# Reading a minibinder's interface with mS39

The binder covers a largely helical, hydrophobic surface of the small ribosomal subunit protein mS39 from Spiruromorpha. Aromatic and aliphatic side chains make up most of this patch, with a few polar and charged groups among them.

Target sequence: MDGVIMGGAADLLFEELEKNEEIYSLMIAGLCKYSNAECITRALELYKEMREKDFVPTVEAYCGLLTIAKTWQEAMFYLKDMAQKYIKPNIRVFNILIEKSISMVNFNLYLFYVYEFFS

Starting binder, 76 residues: DDEDDEEIREWLREKAEDADENGSIDVDEYIEYIKEHIHSKKHVAIALGVIAFLAKFYGSDEEKEKILELIKEELQ

Co-folded model of the target and the binder:
Amino acid sequence: MDGVIMGGAADLLFEELEKNEEIYSLMIAGLCKYSNAECITRALELYKEMREKDFVPTVEAYCGLLTIAKTWQEAMFYLKDMAQKYIKPNIRVFNILIEKSISMVNFNLYLFYVYEFFS
Amino acid sequence: DDEDDEEIREWLREKAEDADENGSIDVDEYIEYIKEHIHSKKHVAIALGVIAFLAKFYGSDEEKEKILELIKEELQ
């Protein structure tokens, strides 16, 4: 319930606000607090728009994106993007990464992607 | 080989907090802990993966290489 309402209300507020780098990041972080499909879809759309505009997400927006990532592979994508944009992770990022790593199913595939990413 | 996830979670959280506070890591300490205290293949993988990410942001090139070689050994 709240997630559906929040998604619609967030769109209305976003259209009324000046669309800049900070507002995109605040919206993404806020939407990612809700795990419903509408909020997640909207957060990912805003992230795509940020990339198209060459805007750089805040670490807080990345924390949100990492939280909603369904797989550790998606989490790896965001970590790689953070590194390429020189965004240093904070402790919240690592705590999210730890939880995603504990939840992985195929530990050999996990290690293969870690190796490929950092080699 | 179903070690308590809470133990590895707490250890990794502590190491991430130490790295964030100190701006550096001690890879040899991590390796020693893994060898002595972590017995399941799942938890070894979790530990190696997370400390690889810590080394990415806080580690020297030598420290990164040590971790990557261990990951390579675990994959064989």
């Amino acid at each position: 319930m709240d997630g559906v309402i929040m998604g619609g209300a967030a769109d209305l507020l976003f259209e009324e606000l000046e669309k800049n780098e900070e507002i995109y990041s605040l919206m993404i972080a806020g939407l990612c607090k809700y795990s419903n499909a509408e909020c997640i879809t909207r957060a990912l759309e805003l992230y795509k728009e940020m990339r198209e505009k060459d805007f750089v997400p805040t670490v807080e927006a990345y924390c949100g994106l990492l939280t909603i990532a369904k797989t550790w592979q998606e989490a790896m994508f965001y970590l790689k993007d953070m590194a390429q944009k020189y965004i240093k992770p904070n402790i919240r990022v690592f705590n999210i990464l730890i939880e995603k790593s504990i939840s992985m199913v195929n530990f050999n595939l996990y290690l293969f992607y870690v190796y490929e990413f950092f080699s | 080989d179903d070690e308590d996830d809470e133990e590895i979670r707490e250890w990794l959280r502590e190491k991430a907090e130490d790295a964030d506070e100190n701006g550096s890591i001690d890879v040899d300490e991590y390796i020693e802990y893994i060898k002595e205290h972590i017995h399941s293949k799942k938890h070894v993988a979790i530990a190696l993966g997370v400390i690889a990410f810590l080394a990415k942001f806080y580690g020297s090139d030598e420290e990164k290489e040590k971790i990557l070689e261990l990951i390579k050994e675990e994959l064989q």

The binder meets this surface with its helices 1, 3 and 4. All structures and binding effects here are computed, and only experiments could confirm them. Each step makes one substitution in the best design so far and is compared with that design.

## The aromatic side of helix 3

Q: With F53L, does the binder become less sticky toward the target?

A: No, it is predicted to be about equally sticky. Binder F53 lies against target M76, L79, L97, V114, F117 and F118. Leucine keeps L79, V114 and F117, while the binder's backbone at I46 and V50 gains hydrogen bonds to target Y110. These may offset the lost packing. The starting design stays.

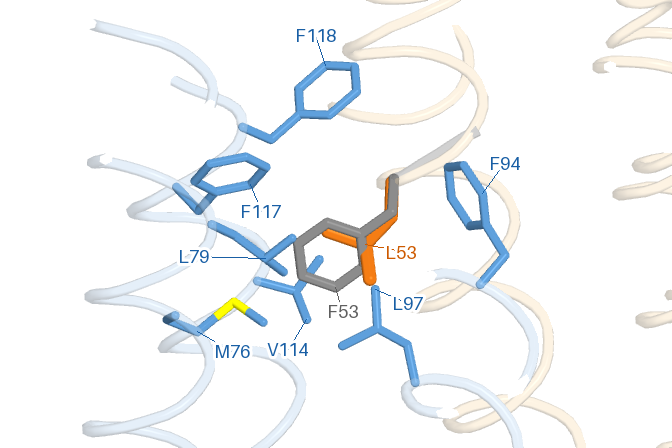
F53L near target L79, V114 and F117, with the old side chain gray, the new one orange and target residues blue. In every panel, a dashed line is a polar contact in that particular model; only those that persist from model to model count as bonds in the text.

Q: Does F53Y hurt binding?

A: No, predicted binding is essentially unchanged. Tyrosine retains target L79, L97 and F117 but gives up M76, V114 and F118. The site appears to tolerate the added hydroxyl, and F53 stays.

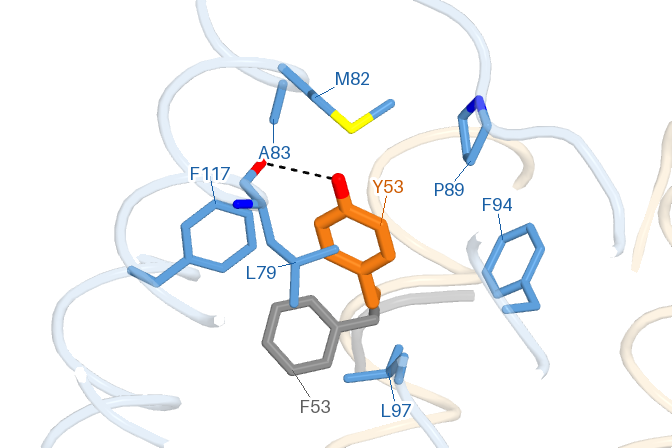
F53Y with target L79, L97 and F117.

Q: What would you expect K56E to do to binding strength?

A: Probably nothing, according to the prediction. Lysine and glutamate at binder position 56 both rest against target F118. Reversing the charge makes little difference, which suggests that this contact uses the side chain's carbon stem. K56 stays.

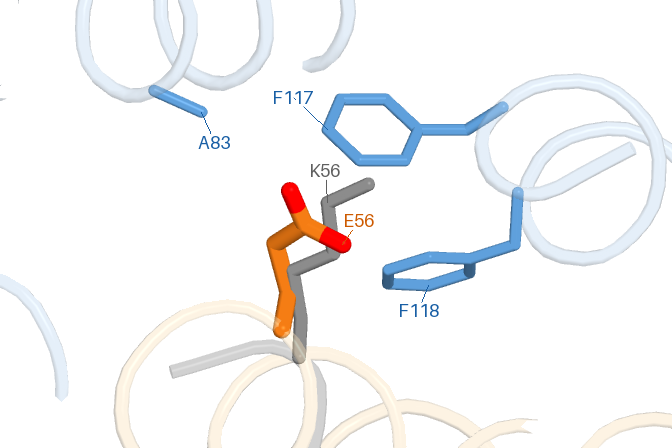
K56E with target A83, F117 and F118.

## The end of helix 1

Q: If E17W is introduced, what happens to binding?

A: Predicted binding decreases sharply. Binder E17 touches target I91, whereas tryptophan finds no lasting partner. The binder settles differently, with its A45 leaving target F107 and L111 and its I71 leaving L111. The bulky ring may not fit this edge in the original orientation, so E17 stays.

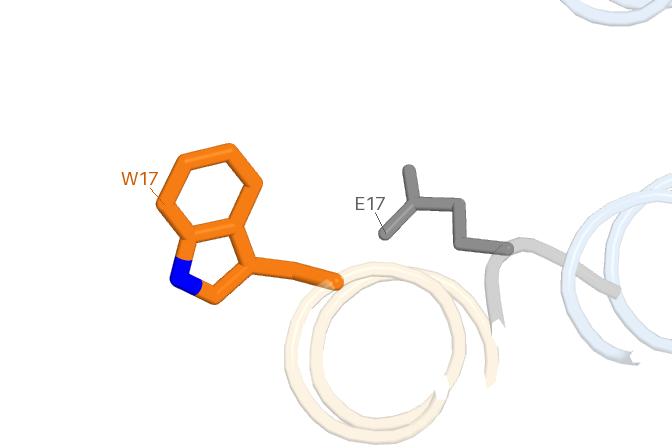
E17W, with the old binder overlaid on the new pose and no target residue near enough to draw.

## The pocket around binder position 53

Q: Does F53A reduce affinity for the target?

A: No, it leaves predicted affinity about as it is. Alanine touches only target W72 and M76, losing most of the ring's partners. Elsewhere, binder D20 meets target I91 and binder I25 meets target F94, which may compensate. The substitution is not kept.

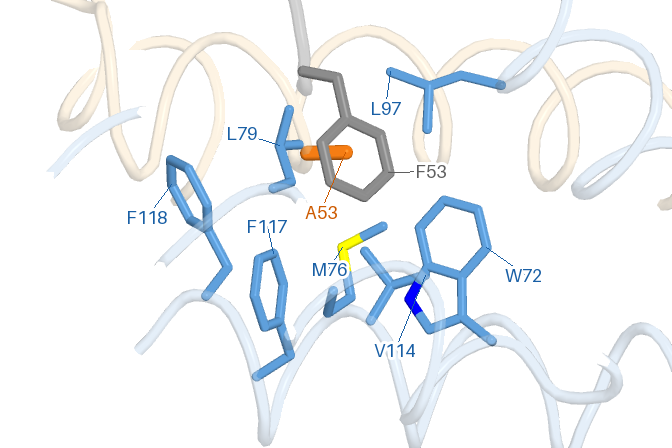
F53A with target W72, M76 and L79.

Q: Is F53Q beneficial, detrimental or neutral?

A: Neutral, as computed. Of the phenylalanine's partners, glutamine holds only target L79 and L97. Even a polar amide is tolerated, so the starting design seems to depend little on the ring, despite its broad reach. F53 stays.

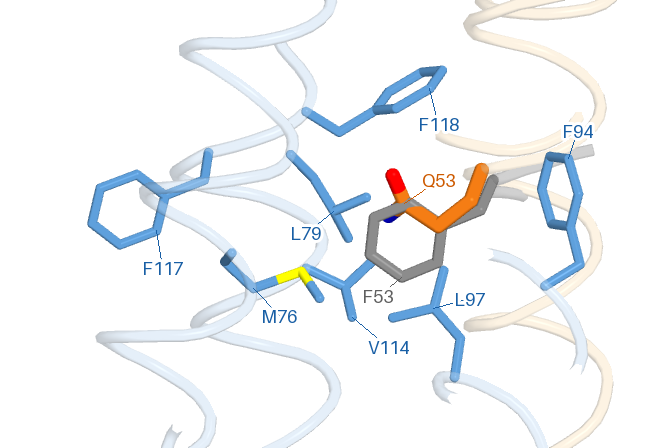
F53Q with target L79, L97 and F117.

## Around target I98 and I102

Q: With I46R, does the binder become less sticky?

A: Yes, it is predicted to be much less sticky. Binder I46 nestles against target S101, I102 and M104. Arginine still touches S101 and I102 and hydrogen-bonds to their backbone, but loses M104. Binder D5 also leaves target I102, and binder I71 leaves target L111. The new bonds probably cannot repay the cost of placing a long, charged group here. I46 stays.

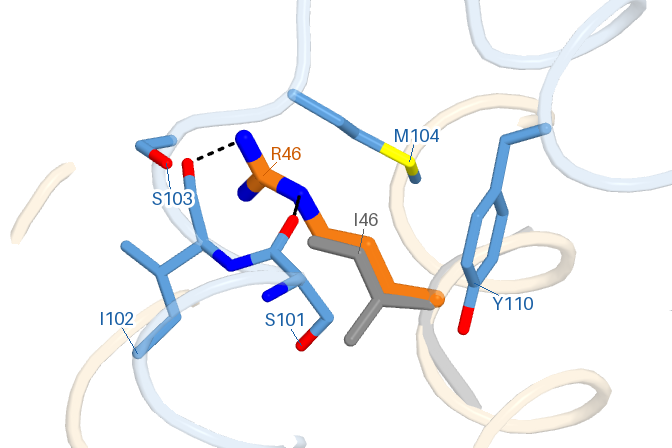
I46R with target S101, I102 and M104.

Q: Does L12R hurt binding?

A: Yes, it hurts predicted binding badly. Binder L12 covers target I98, but arginine makes no persistent contact. The binder moves, breaking the salt bridge from its R9 to target E99 and separating its D5 from target I102. A charge seems poorly suited to this nonpolar spot, and L12 stays.

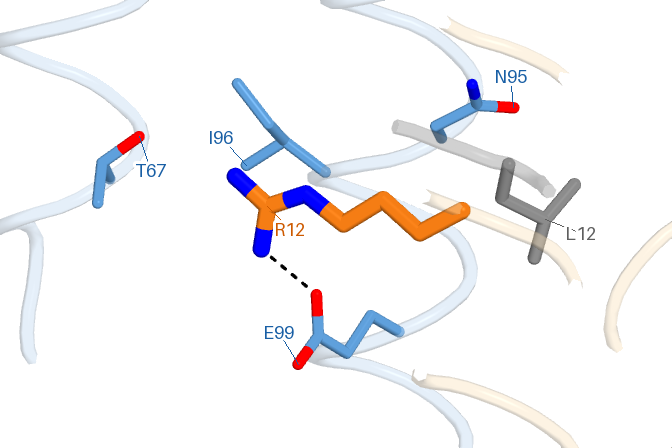
L12R, with the old binder overlaid on the new pose, near target N95, I96 and E99.

Q: What would you expect K42L to do to binding strength?

A: Probably weaken it greatly, the prediction says. Binder K42 donates a hydrogen bond to the backbone of target I102. Leucine cannot make that bond and only grazes target M104 and F107. It plausibly lacks both the reach and the polar tip that suit this position. K42 stays.

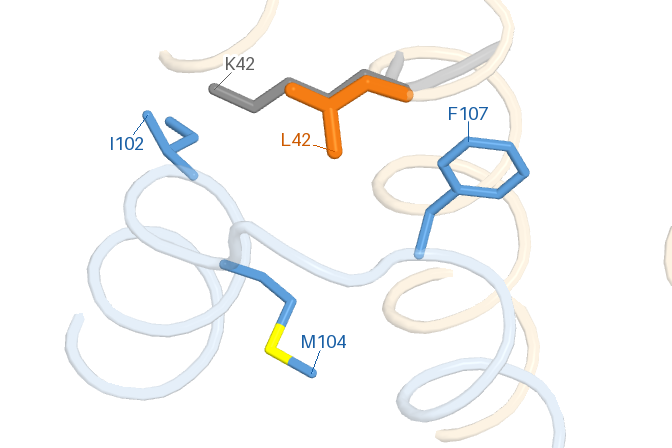
K42L with target I102, M104 and F107.

Q: If L12M is introduced, what happens to binding?

A: Predicted binding stays put. Methionine preserves the contact with target I98 and also reaches I102. Together with L12R, this suggests that nonpolar character matters more here than exact shape. With no clear gain, L12 stays.

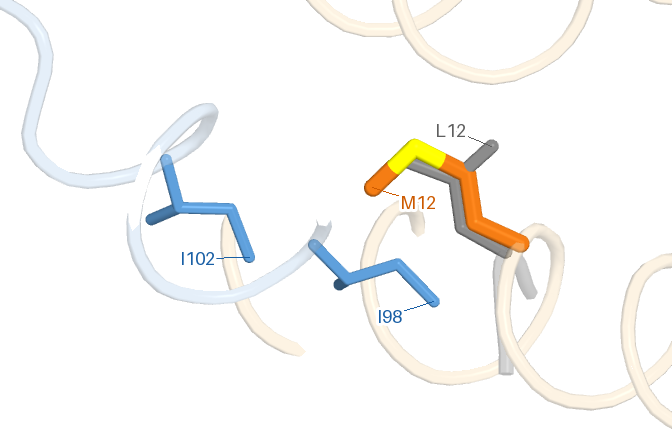
L12M with target I98 and I102.

Q: Does I46L reduce affinity?

A: Yes, it reduces predicted affinity. Leucine keeps target S101 and I102, and its backbone gains a hydrogen bond to target Y110. Like arginine, however, it loses target M104. Since leucine is just as hydrophobic, isoleucine's branching close to the backbone probably fits better. I46 stays.

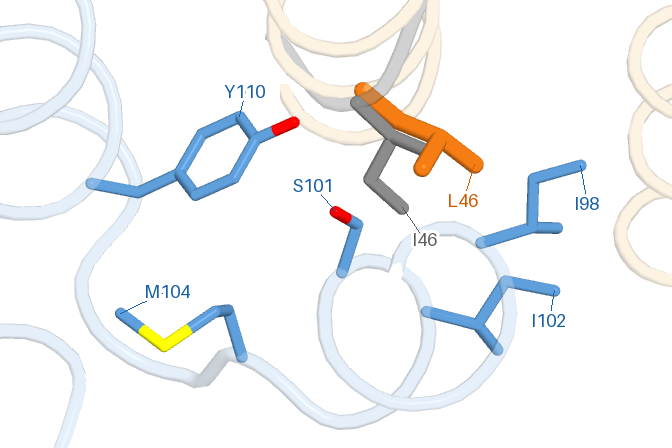
I46L with target S101, I102, M104 and Y110.

## Facing target L79 and F117

Q: Is K56Y beneficial, detrimental or neutral?

A: Beneficial, as computed. Binder K56 touches only target F118, while tyrosine also reaches A83 and F117. Next door, binder F57 gains target L79, M82 and F94, although binder Y58 leaves target K88. A broad ring probably covers this nonpolar patch better than the slim stem of lysine or glutamate. K56Y is carried forward in the best design so far.

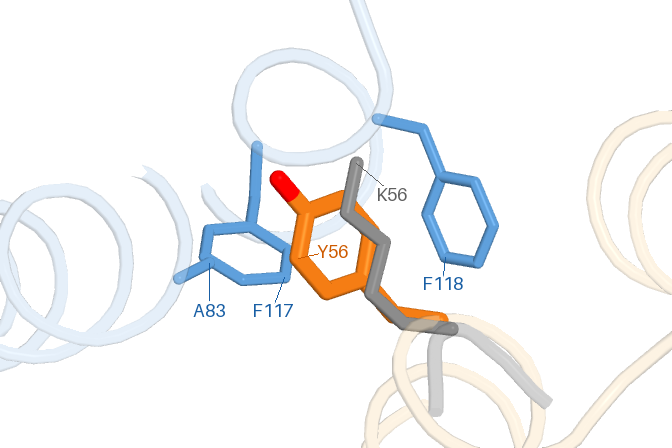
K56Y with target A83, F117 and F118.

Q: With Y56 in place, does F53Y make the binder less sticky?

A: Yes, it is predicted to be less sticky. Binder F53 now contacts target W72, M76, L79, L97 and F117. Tyrosine exchanges W72 for F118, and binder F57 loses target M82 and F94. This substitution was neutral earlier, so Y56 may leave less room for the hydroxyl. It is not kept.

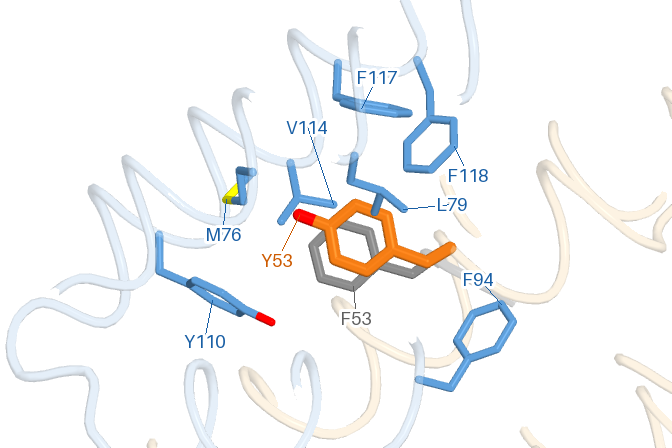
F53Y in the Y56 design, with target M76, L79, F117 and F118.

Q: With Y56 in place, does F53L hurt binding?

A: No, it is predicted to help. Leucine keeps target W72, M76, L79 and F117 and exchanges L97 for V114. Binder R13 gains target N95, binder K42 replaces K41 against target F107, and the backbone of binder I46 bonds to target Y110.

Binder F57 again loses target M82 and F94, so that loss alone cannot explain the tyrosine result. The contacts do not settle why leucine now helps, but a smaller side chain may fit better beside Y56. F53L joins K56Y in the best design so far.

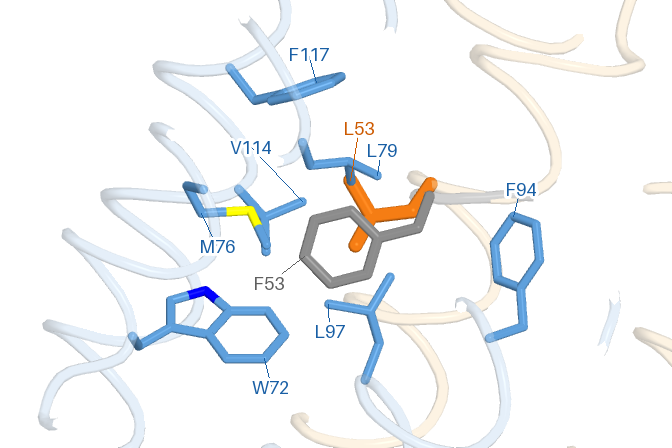
F53L in the Y56 design, with target W72, M76, L79, V114 and F117.

## Along helix 3, from target Y110 to P89

Q: What would you expect V50T to do to binding strength?

A: Probably nothing, by the prediction. Binder V50 touches target I98, and its backbone hydrogen-bonds to target Y110. The similarly shaped threonine keeps both interactions and adds a side-chain bond to Y110, while binder I46 loses its own bond to that residue. The exchange may simply balance out. V50 stays.

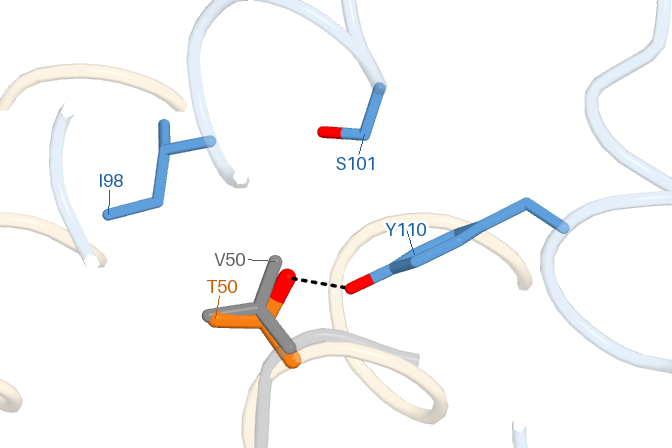
V50T with target I98, S101 and Y110.

Q: If F57M is introduced, what happens to binding?

A: Predicted binding decreases steeply. Binder F57 spans target L79, A83, P89 and F117, but methionine keeps only L79 and P89. Binder L53 also trades target V114 and F117 for L97 and F118. The flat, rigid ring probably fills this site and supports nearby packing in a way that a flexible chain cannot. F57 stays.

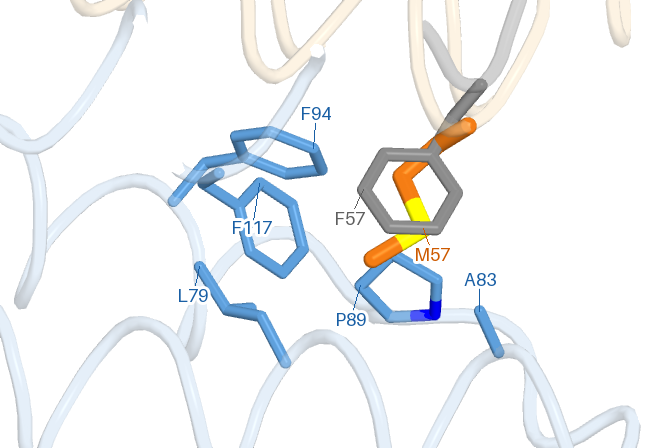
F57M with target L79, A83, P89 and F117.

## The resulting design

The best design overall carries K56Y and F53L and is predicted to bind far better than the starting binder.

Final sequence: DDEDDEEIREWLREKAEDADENGSIDVDEYIEYIKEHIHSKKHVAIALGVIALLAYFYGSDEEKEKILELIKEELQ

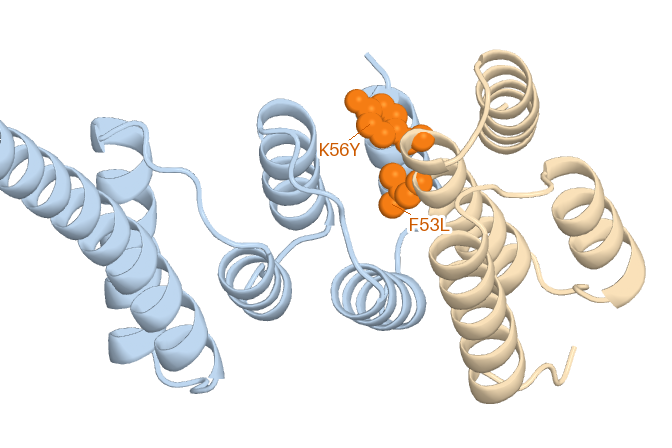
The final complex, with the target pale blue, the binder pale orange and the side chains that differ from the start as orange spheres.

## What this target wants

The predictions favor aromatic rings at binder positions 56 and 57: tyrosine over target A83, F117 and F118, and phenylalanine between target L79, A83, P89 and F117. With Y56 present, position 53 prefers leucine to phenylalanine and fares worse with tyrosine. A neutral substitution can therefore be worth revisiting once a neighbor changes.

Near target I98 and I102, the predictions favor leucine or methionine at binder position 12 and isoleucine at 46, while 50 accepts valine or threonine. Lysine is favored over leucine at 42, although its hydrogen bond to target I102 is not listed among the final contacts, so that bond may not be the whole reason. The final model also has salt bridges from binder R9 and R13 to target E99, and binder L68, I71 and L75 along the patch formed by target L111, F112, Y115 and F118. None of those binder positions is varied here.

The predictions argue against arginine at binder position 12 or 46, tryptophan at 17, leucine at 42 or 46, and methionine at 57. They favor side chains whose shape fits the nonpolar surface, and an added hydrogen bond does not by itself mean a better design.